# Substitutions in a minibinder against a Gryllotalpicola GH26 protein

The target is a GH26 domain-containing protein from Gryllotalpicola.

Target sequence: MAETPPIDAHATVFEIGGIEVLAGHNVAGVPFLTLARQIRDAHEAGIPIVLHWSSVNPLTHGDAGHNTAPMSVASVLPGGDNHEKYVRWLDHVAMFIEQLTDASGQPIPLVFDLFHEHAGDRFWWTVGGEHPCATPEEFDALGRFTVEYLSGLSGLRTVVYRVES

Starting binder: MSRITAEEVEAMSDAELFQIGLGIMAYRPEATEADFERFKAESRDASPEERRRLRRRFFARIFEIDQQ

The two are predicted to dock like this:
Amino acid sequence: MAETPPIDAHATVFEIGGIEVLAGHNVAGVPFLTLARQIRDAHEAGIPIVLHWSSVNPLTHGDAGHNTAPMSVASVLPGGDNHEKYVRWLDHVAMFIEQLTDASGQPIPLVFDLFHEHAGDRFWWTVGGEHPCATPEEFDALGRFTVEYLSGLSGLRTVVYRVES
Amino acid sequence: MSRITAEEVEAMSDAELFQIGLGIMAYRPEATEADFERFKAESRDASPEERRRLRRRFFARIFEIDQQ
């Protein structure tokens, strides 16, 4: 059977924020075991998978609902005071993604849409708003480091990364 | 609570191990930190199959810690 061209297929966005701090549920209250099952079910149904990571702020230790502070991005870049914590957070993210396999044990293809809404003012990686958390140069460095780190992990080779602008 | 045997751990799916392990790591961060750092160091350049084996071994070890 020839592959059918996409006909208005809509990806489903799944939120993994909270995994970085080992929460039992994502920021929307969904347990991670349930989230993994939802991702597998969507994949079996032929629905493309997109991940969002509404990470808590590593500098302020992540007050829910308000997640910005000056110097947040600078603090996680190489040389920053929170760099090692940020790398550990990426390791937690990677562990969750690596266990997303189909019934035959194959990695589920997904797009990791990193640092969503960075032009807004809701997240610690934002370049927008009255008190930006990053310069454009710092945001670019954050994106490069994060993609390079995760894509360098052999268990994540099927992940496609996207940094929206 | 009854101990979870090595045979029972081997029968668990990766998702089940992850969910239980996540809870233990969150509840006892001081008791699991060294094992997590070792897992991270050992798996850094490992093949995907080796990373899976190391991850499952890591979770089995922290289950033992939690049962003590």
């Amino acid at each position: 059977m020839a592959e059918t061209p996409p006909i208005d297929a809509h990806a489903t966005v799944f939120e993994i924020g909270g995994i970085e701090v080992l929460a039992g549920h994502n920021v929307a209250g969904v347990p991670f075991l349930t989230l993994a099952r939802q991702i597998r079910d969507a994949h079996e149904a032929g629905i493309p998978i997109v991940l969002h990571w509404s990470s808590v702020n590593p500098l302020t230790h992540g007050d829910a609902g308000h997640n910005t502070a000056p110097m947040s991005v600078a603090s996680v870049l190489p040389g920053g005071d929170n760099h090692e914590k940020y790398v550990r957070w990426l390791d937690h993210v990677a562990m969750f993604i690596e266990q997303l396999t189909d019934a035959s044990g194959q990695p589920i293809p997904l797009v990791f849409d990193l640092f969503h809404e960075h032009a807004g003012d809701r997240f610690w990686w934002t370049v927008g708003g009255e008190h930006p958390c990053a310069t454009p140069e710092e945001f670019d460095a954050l994106g490069r480091f994060t993609v390079e780190y995760l894509s360098g992990l052999s268990g994540l080779r099927t992940v496609v990364y996207r940094v929206e602008s | 609570m009854s101990r979870i045997t090595a045979e029972e751990v081997e029968a668990m799916s990766d998702a089940e191990l992850f969910q239980i392990g996540l809870g233990i790591m969150a509840y006892r961060p001081e008791a699991t930190e060294a094992d997590f750092e070792r897992f991270k160091a050992e798996s850094r350049d490992a093949s995907p199959e080796e990373r899976r084996r190391l991850r499952r071994r890591f979770f089995a070890r922290i289950f033992e810690i939690d049962q003590q």

All structures and outcomes here are computed predictions, not laboratory measurements.

## Helix 2 and the region around the start of helix 4

Problem 1. Ala15, in the binder's helix 2, only grazes target Leu33, Arg40 and Gln99. What does A15L do?

Solution. The variant is predicted to bind more tightly and becomes the working design. Leu15 packs against target Leu33, Ala36 and Gln99, probably covering a largely nonpolar patch that alanine is too short to fill.

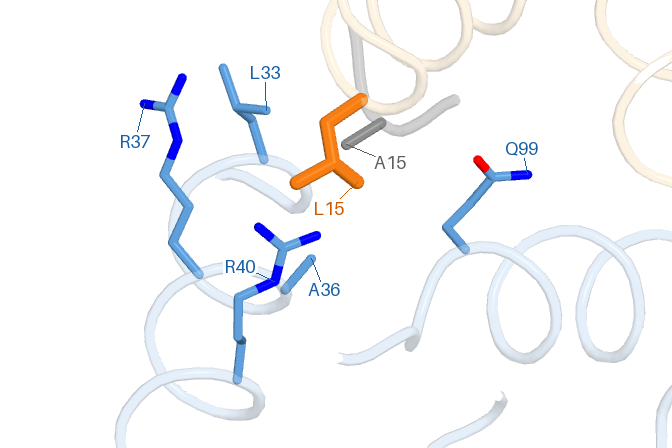
A15L beside target Leu33, Ala36 and Gln99, with the old side chain gray, the new one orange and target residues blue. Each close-up shows one of several predicted models, with close polar atoms joined by dashes; the discussion ignores those that don't recur across predictions.

Problem 2. Binder Phe39 has no lasting target contact, and Pro48 rests against target Arg157. How does F39Y+P48W fare?

Solution. Predicted binding tightens, so both substitutions are kept. Tyr39 brushes target Glu98, while Trp48 spreads across Glu98, Thr101, Pro107, Gly155 and Arg157. Binder Arg55 also gains contact with target Met95. The broad indole ring may help, but this step cannot apportion the credit.

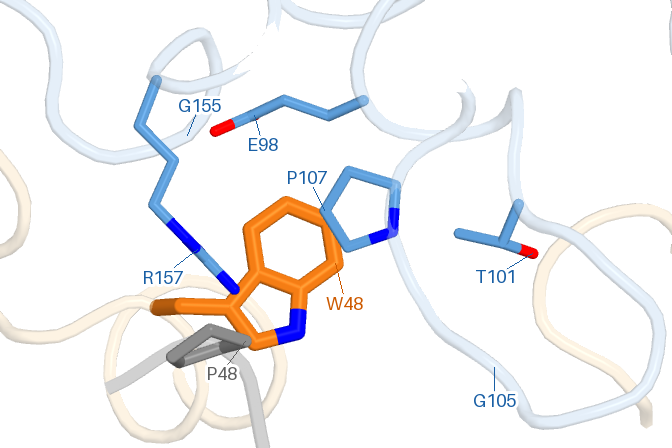
P48W among target Glu98, Thr101, Pro107, Gly155 and Arg157.

Problem 3. Binder Gln19 lies against target Leu33. What follows from Q19L?

Solution. The variant is predicted to bind about as tightly, and Gln19 stays. Leu19 reaches target Phe32 as well as Leu33, but the extra nonpolar contact brings no evident benefit.

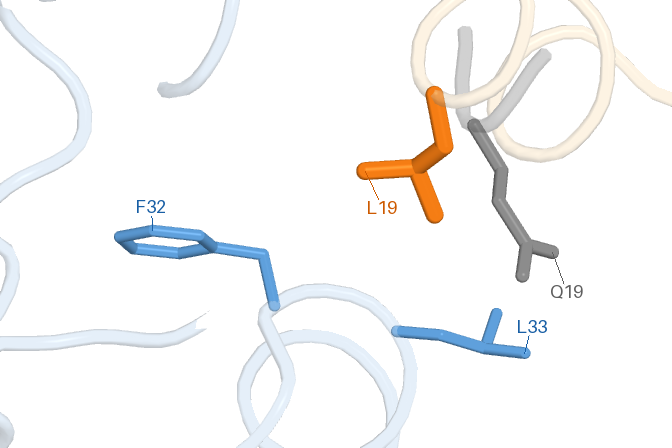
Q19L next to target Phe32 and Leu33.

Problem 4. Ser47, in the binder loop before helix 4, lightly touches target Ser154. Does S47R matter?

Solution. Predicted binding is essentially unchanged, so the working design stands. Arg47 finds no steady partner. Elsewhere, hydrogen bonds form to target Tyr149 and Ser154 while packing contacts with His92, Met95 and Ser154 are lost, changes that may offset each other.

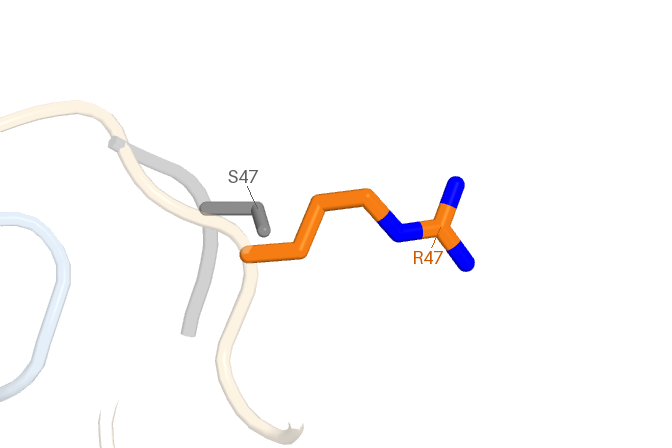
S47R, with no target residue near enough to draw.

## The target's Met95 helix and neighbouring surfaces

Problem 5. Phe59, in the binder's helix 4, leans on target Met95. What is the effect of F59A?

Solution. This variant is predicted to bind more weakly and is set aside. Ala59 has no stable target contact, and binder Arg55 also loses Met95. Uncovering that hydrophobic side chain probably costs more than binder Gln19 recovers through new hydrogen bonds to the target backbone.

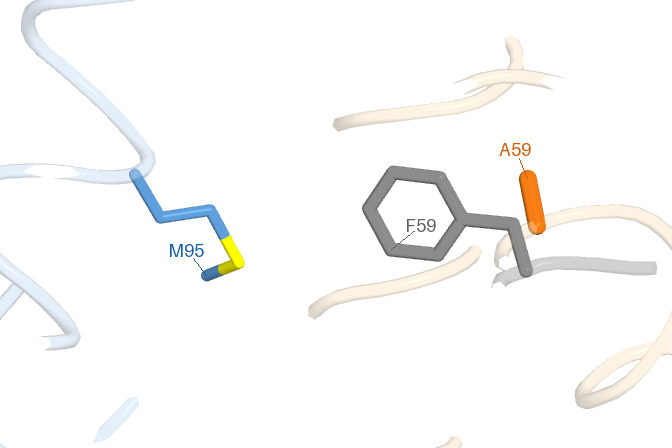
F59A beside target Met95.

Problem 6. Binder Phe18, in helix 2, nestles among target Ile19, Met95, Phe96 and Gln99. Binder Glu33, in helix 3, forms a salt bridge with target Arg88. What happens with F18L+E33D?

Solution. Weaker binding is predicted, and neither substitution is kept. Asp33 preserves the salt bridge, while Leu18 retains only target Phe96 and Gln99. A less well filled hydrophobic patch is a plausible cause, though the shorter acid could also contribute.

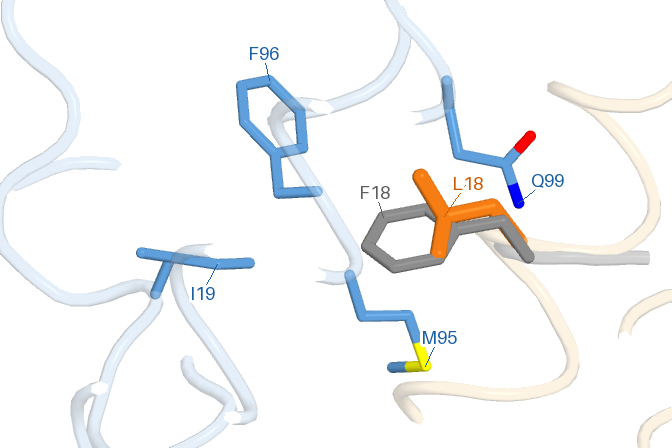
F18L among target Ile19, Met95, Phe96 and Gln99.

Problem 7. Binder Asp14, in helix 2, skims target Gln99. How does D14R compare?

Solution. It is predicted to bind more weakly, so Asp14 remains. Arg14 only grazes target Gln99 and Thr101. Binder Glu16 gains a salt bridge with target Arg37, but binder Leu15, Leu22 and Arg51 each lose some packing. The charge reversal may shift how the binder sits.

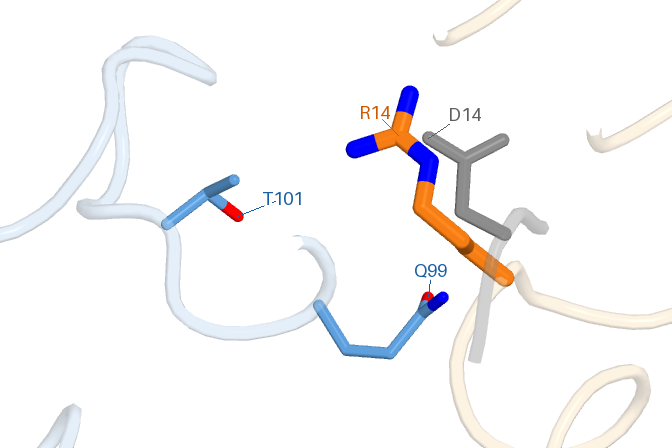
D14R near target Gln99 and Thr101.

Problem 8. Binder Ala26, further along helix 2, meets Leu22 in a target loop. What does A26V change?

Solution. Modelled binding weakens, and alanine is retained. Val26 still meets target Leu22, while binder Arg51 loses its packing against target Ser154. The contacts offer no clear explanation, although β-branched valine generally suits helices less well than alanine.

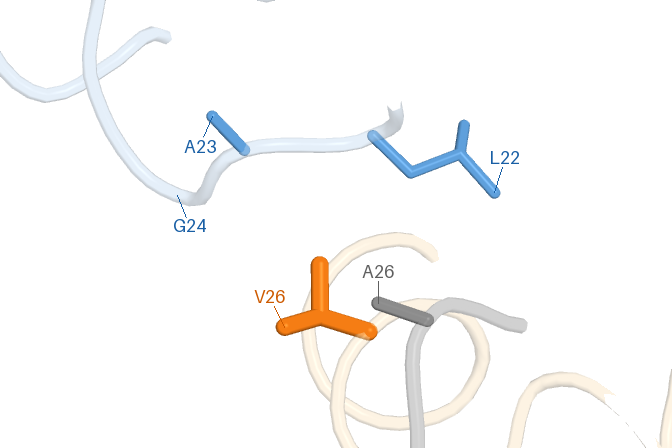
A26V beside target Leu22, Ala23 and Gly24.

Problem 9. Binder Trp48 covers target Glu98, Thr101, Pro107, Gly155 and Arg157. What comes of W48M?

Solution. The two designs are predicted to bind about equally, and Trp48 stays. Met48 packs only against target Pro107, so tryptophan's wider reach appears dispensable. The gain in step 2 could reflect contact with Pro107, removal of the binder's proline, or F39Y.

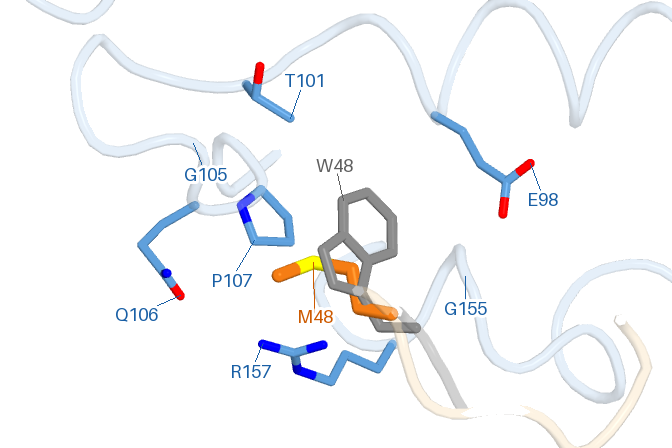
W48M with target Glu98, Thr101, Pro107, Gly155 and Arg157.

Problem 10. Binder Met25, in helix 2, touches target Leu22 and Met95. How does M25F turn out?

Solution. The prediction is weaker binding, so Met25 is kept. Phe25 holds both contacts and adds target His92, which leaves the loss unexplained. Perhaps a flexible chain fits this space better than a rigid ring.

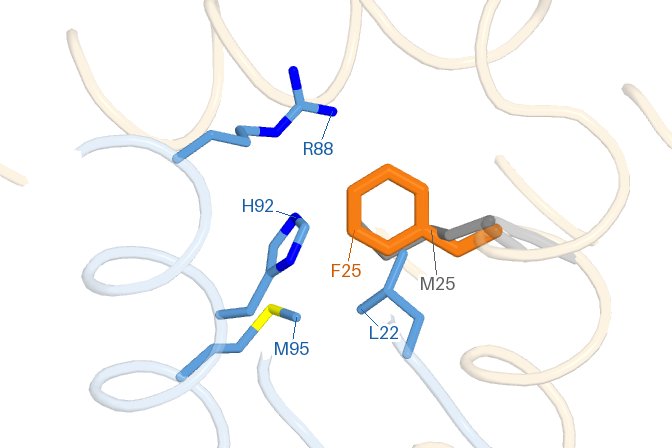
M25F among target Leu22, Arg88, His92 and Met95.

Problem 11. Binder Glu33 pairs with target Arg88. Binder Arg55, in helix 4, lies against target Met95 and Glu98, forming a salt bridge with the latter. What does E33D+R55K do?

Solution. The variant is predicted to bind more weakly and is dropped. Both salt bridges survive, but Lys55 packs against target Gln99 instead of Met95 and Glu98. Preserving charge is apparently not enough. Neither substitution is isolated, and E33D also appears in step 6.

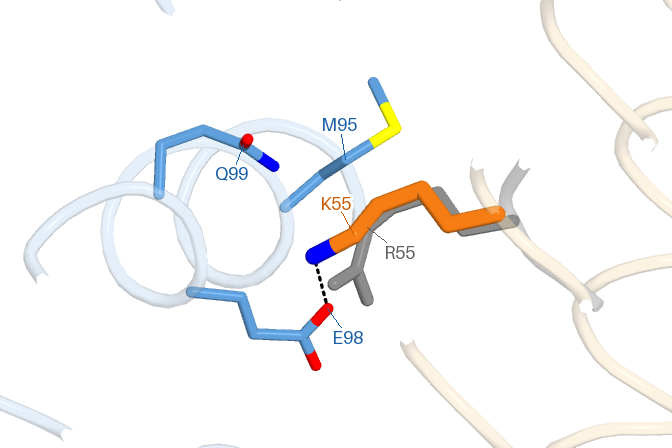
R55K near target Met95, Glu98 and Gln99.

Problem 12. Binder Leu15 sits against target Leu33, Ala36 and Gln99. What is the result of L15R?

Solution. Much weaker binding is predicted, and Leu15 stays. Arg15 keeps target Leu33, loses Ala36 and Gln99, and comes up against Arg40. Repulsion between positive charges probably compounds the loss of nonpolar packing.

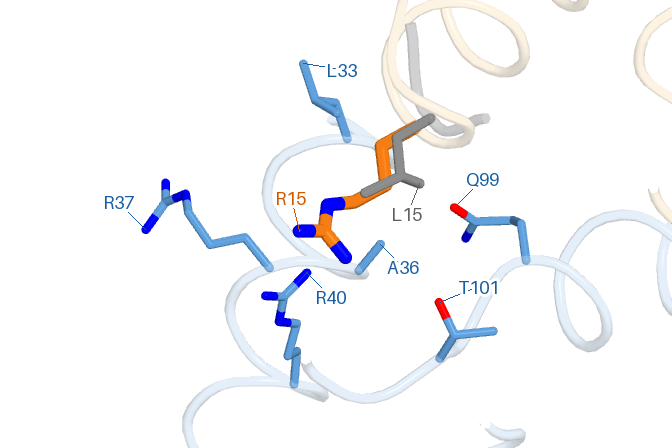
L15R beside target Leu33, Ala36, Arg37, Arg40 and Gln99.

Problem 13. Binder Arg55 combines packing against target Met95 with a salt bridge to Glu98. How does R55M fare?

Solution. This variant is predicted to bind far more weakly and is not carried forward. It cannot be placed reliably on the target, so its contacts are unknown. Neutral methionine cannot form the salt bridge, which may explain a larger loss than in the lysine-containing variant.

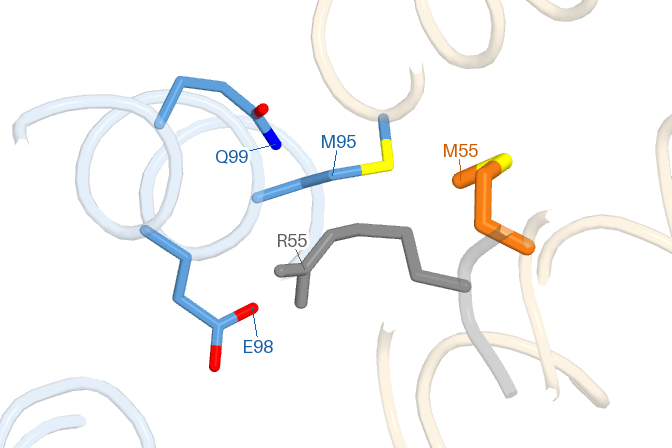
R55M overlaid on the working design's pose, near target Met95, Glu98 and Gln99.

## The binder's C-terminus, loop and helix 3

Problem 14. Binder Gln67, at the far end of helix 4, makes no persistent target contact. What does Q67N bring?

Solution. Predicted binding stays about level, and the working design is unchanged. Asn67 also lacks a steady partner, so exchanging these similar amides probably leaves the interface undisturbed.

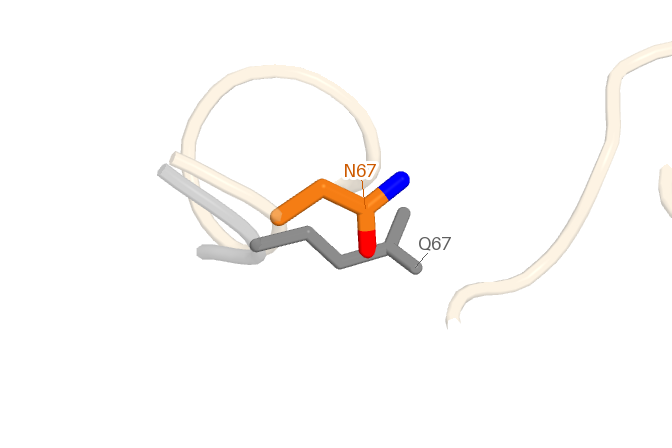
Q67N, with no target residue within drawing distance.

Problem 15. Binder Asp45, in the loop between helices 3 and 4, has no steady partner on the target. What happens with D45G?

Solution. The variant is predicted to bind more tightly and becomes the working design. Gly45 forms a backbone-to-backbone hydrogen bond with target Leu153, while binder Ala46 loses its bond to target Ser154. Binder Arg44 now lies against target Tyr149. Binder Trp48 trades target Gly155 for Leu156 and hydrogen-bonds to the Glu98 backbone. Glycine's wider range of backbone angles probably lets the loop settle against the target.

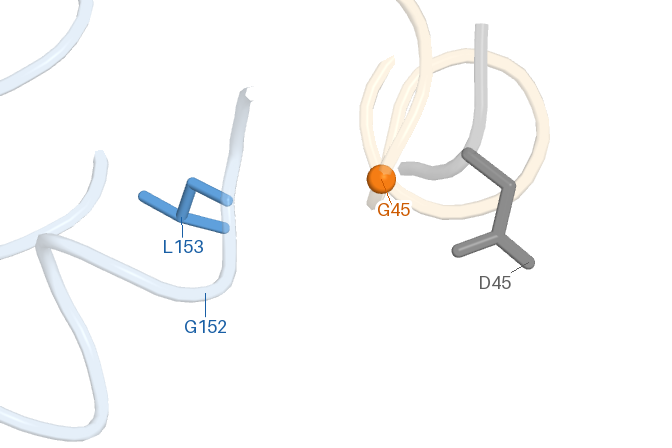
D45G next to target Gly152 and Leu153.

Problem 16. Binder Gln19 touches target Leu33, and binder Phe36, in helix 3, rests on target Arg88, Asp91 and Met95. What follows from Q19L+F36H?

Solution. Binding is predicted to be far weaker, so neither substitution is kept. Leu19 again adds target Phe32, but His36 only brushes Asp91, His92 and Met95. Binder Met25 loses target Met95, and binder Glu37 loses its salt bridge with target Arg88. Because Q19L alone makes little difference in the earlier working design, the smaller, more polar histidine is the likelier cause.

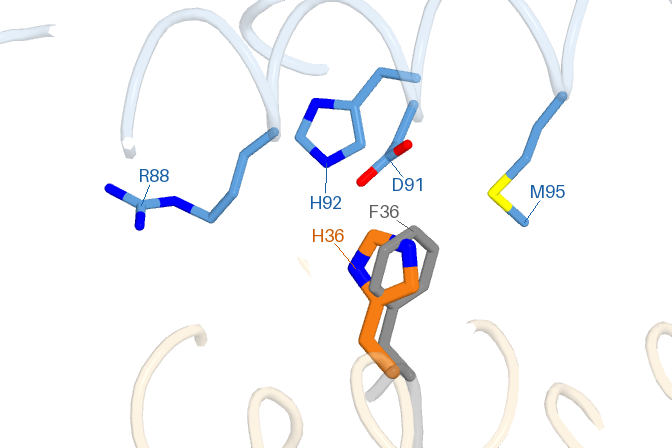
F36H among target Arg88, Asp91, His92 and Met95.

## The interface as a whole

The best design carries A15L+F39Y+D45G+P48W and is predicted to bind much more tightly than the starting binder.

Final binder: MSRITAEEVEAMSDLELFQIGLGIMAYRPEATEADFERYKAESRGASWEERRRLRRRFFARIFEIDQQ

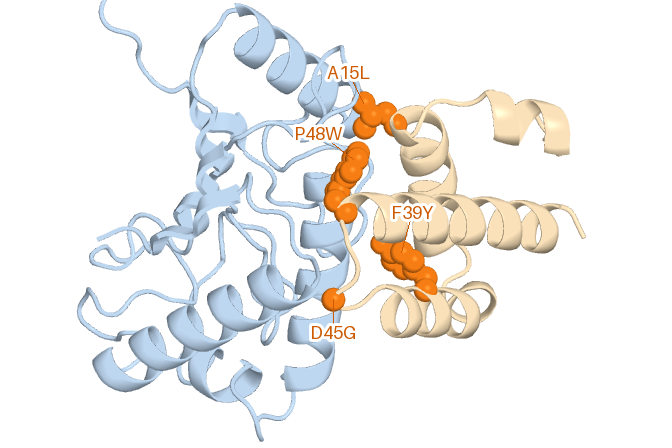
The final complex, with the target pale blue, the binder pale orange and side chains that differ from the start as orange spheres.

The predictions favor a binder that covers the hydrophobic surface around target Met95. That means phenylalanine at binder position 59, methionine at 25 and probably phenylalanine at 18 and 36, although those two change only in paired substitutions. Leucine at binder position 15 suits the patch at target Leu33 and Ala36.

Around this core, they favor a positive residue at binder position 55, most safely arginine, opposite target Glu98, and glycine at 45 for backbone pairing with target Leu153. Binder position 48 accepts tryptophan or methionine. Binder Glu33, Glu37 and Lys40 supply salt bridges to target Arg88 and Asp91, though no step isolates their value.

The predictions argue against arginine at binder positions 14 and 15, bulkier replacements such as Phe25 or Val26, shrinking the core aromatics, and removing the charge at 55. Extra contacts alone do not ensure tighter predicted binding.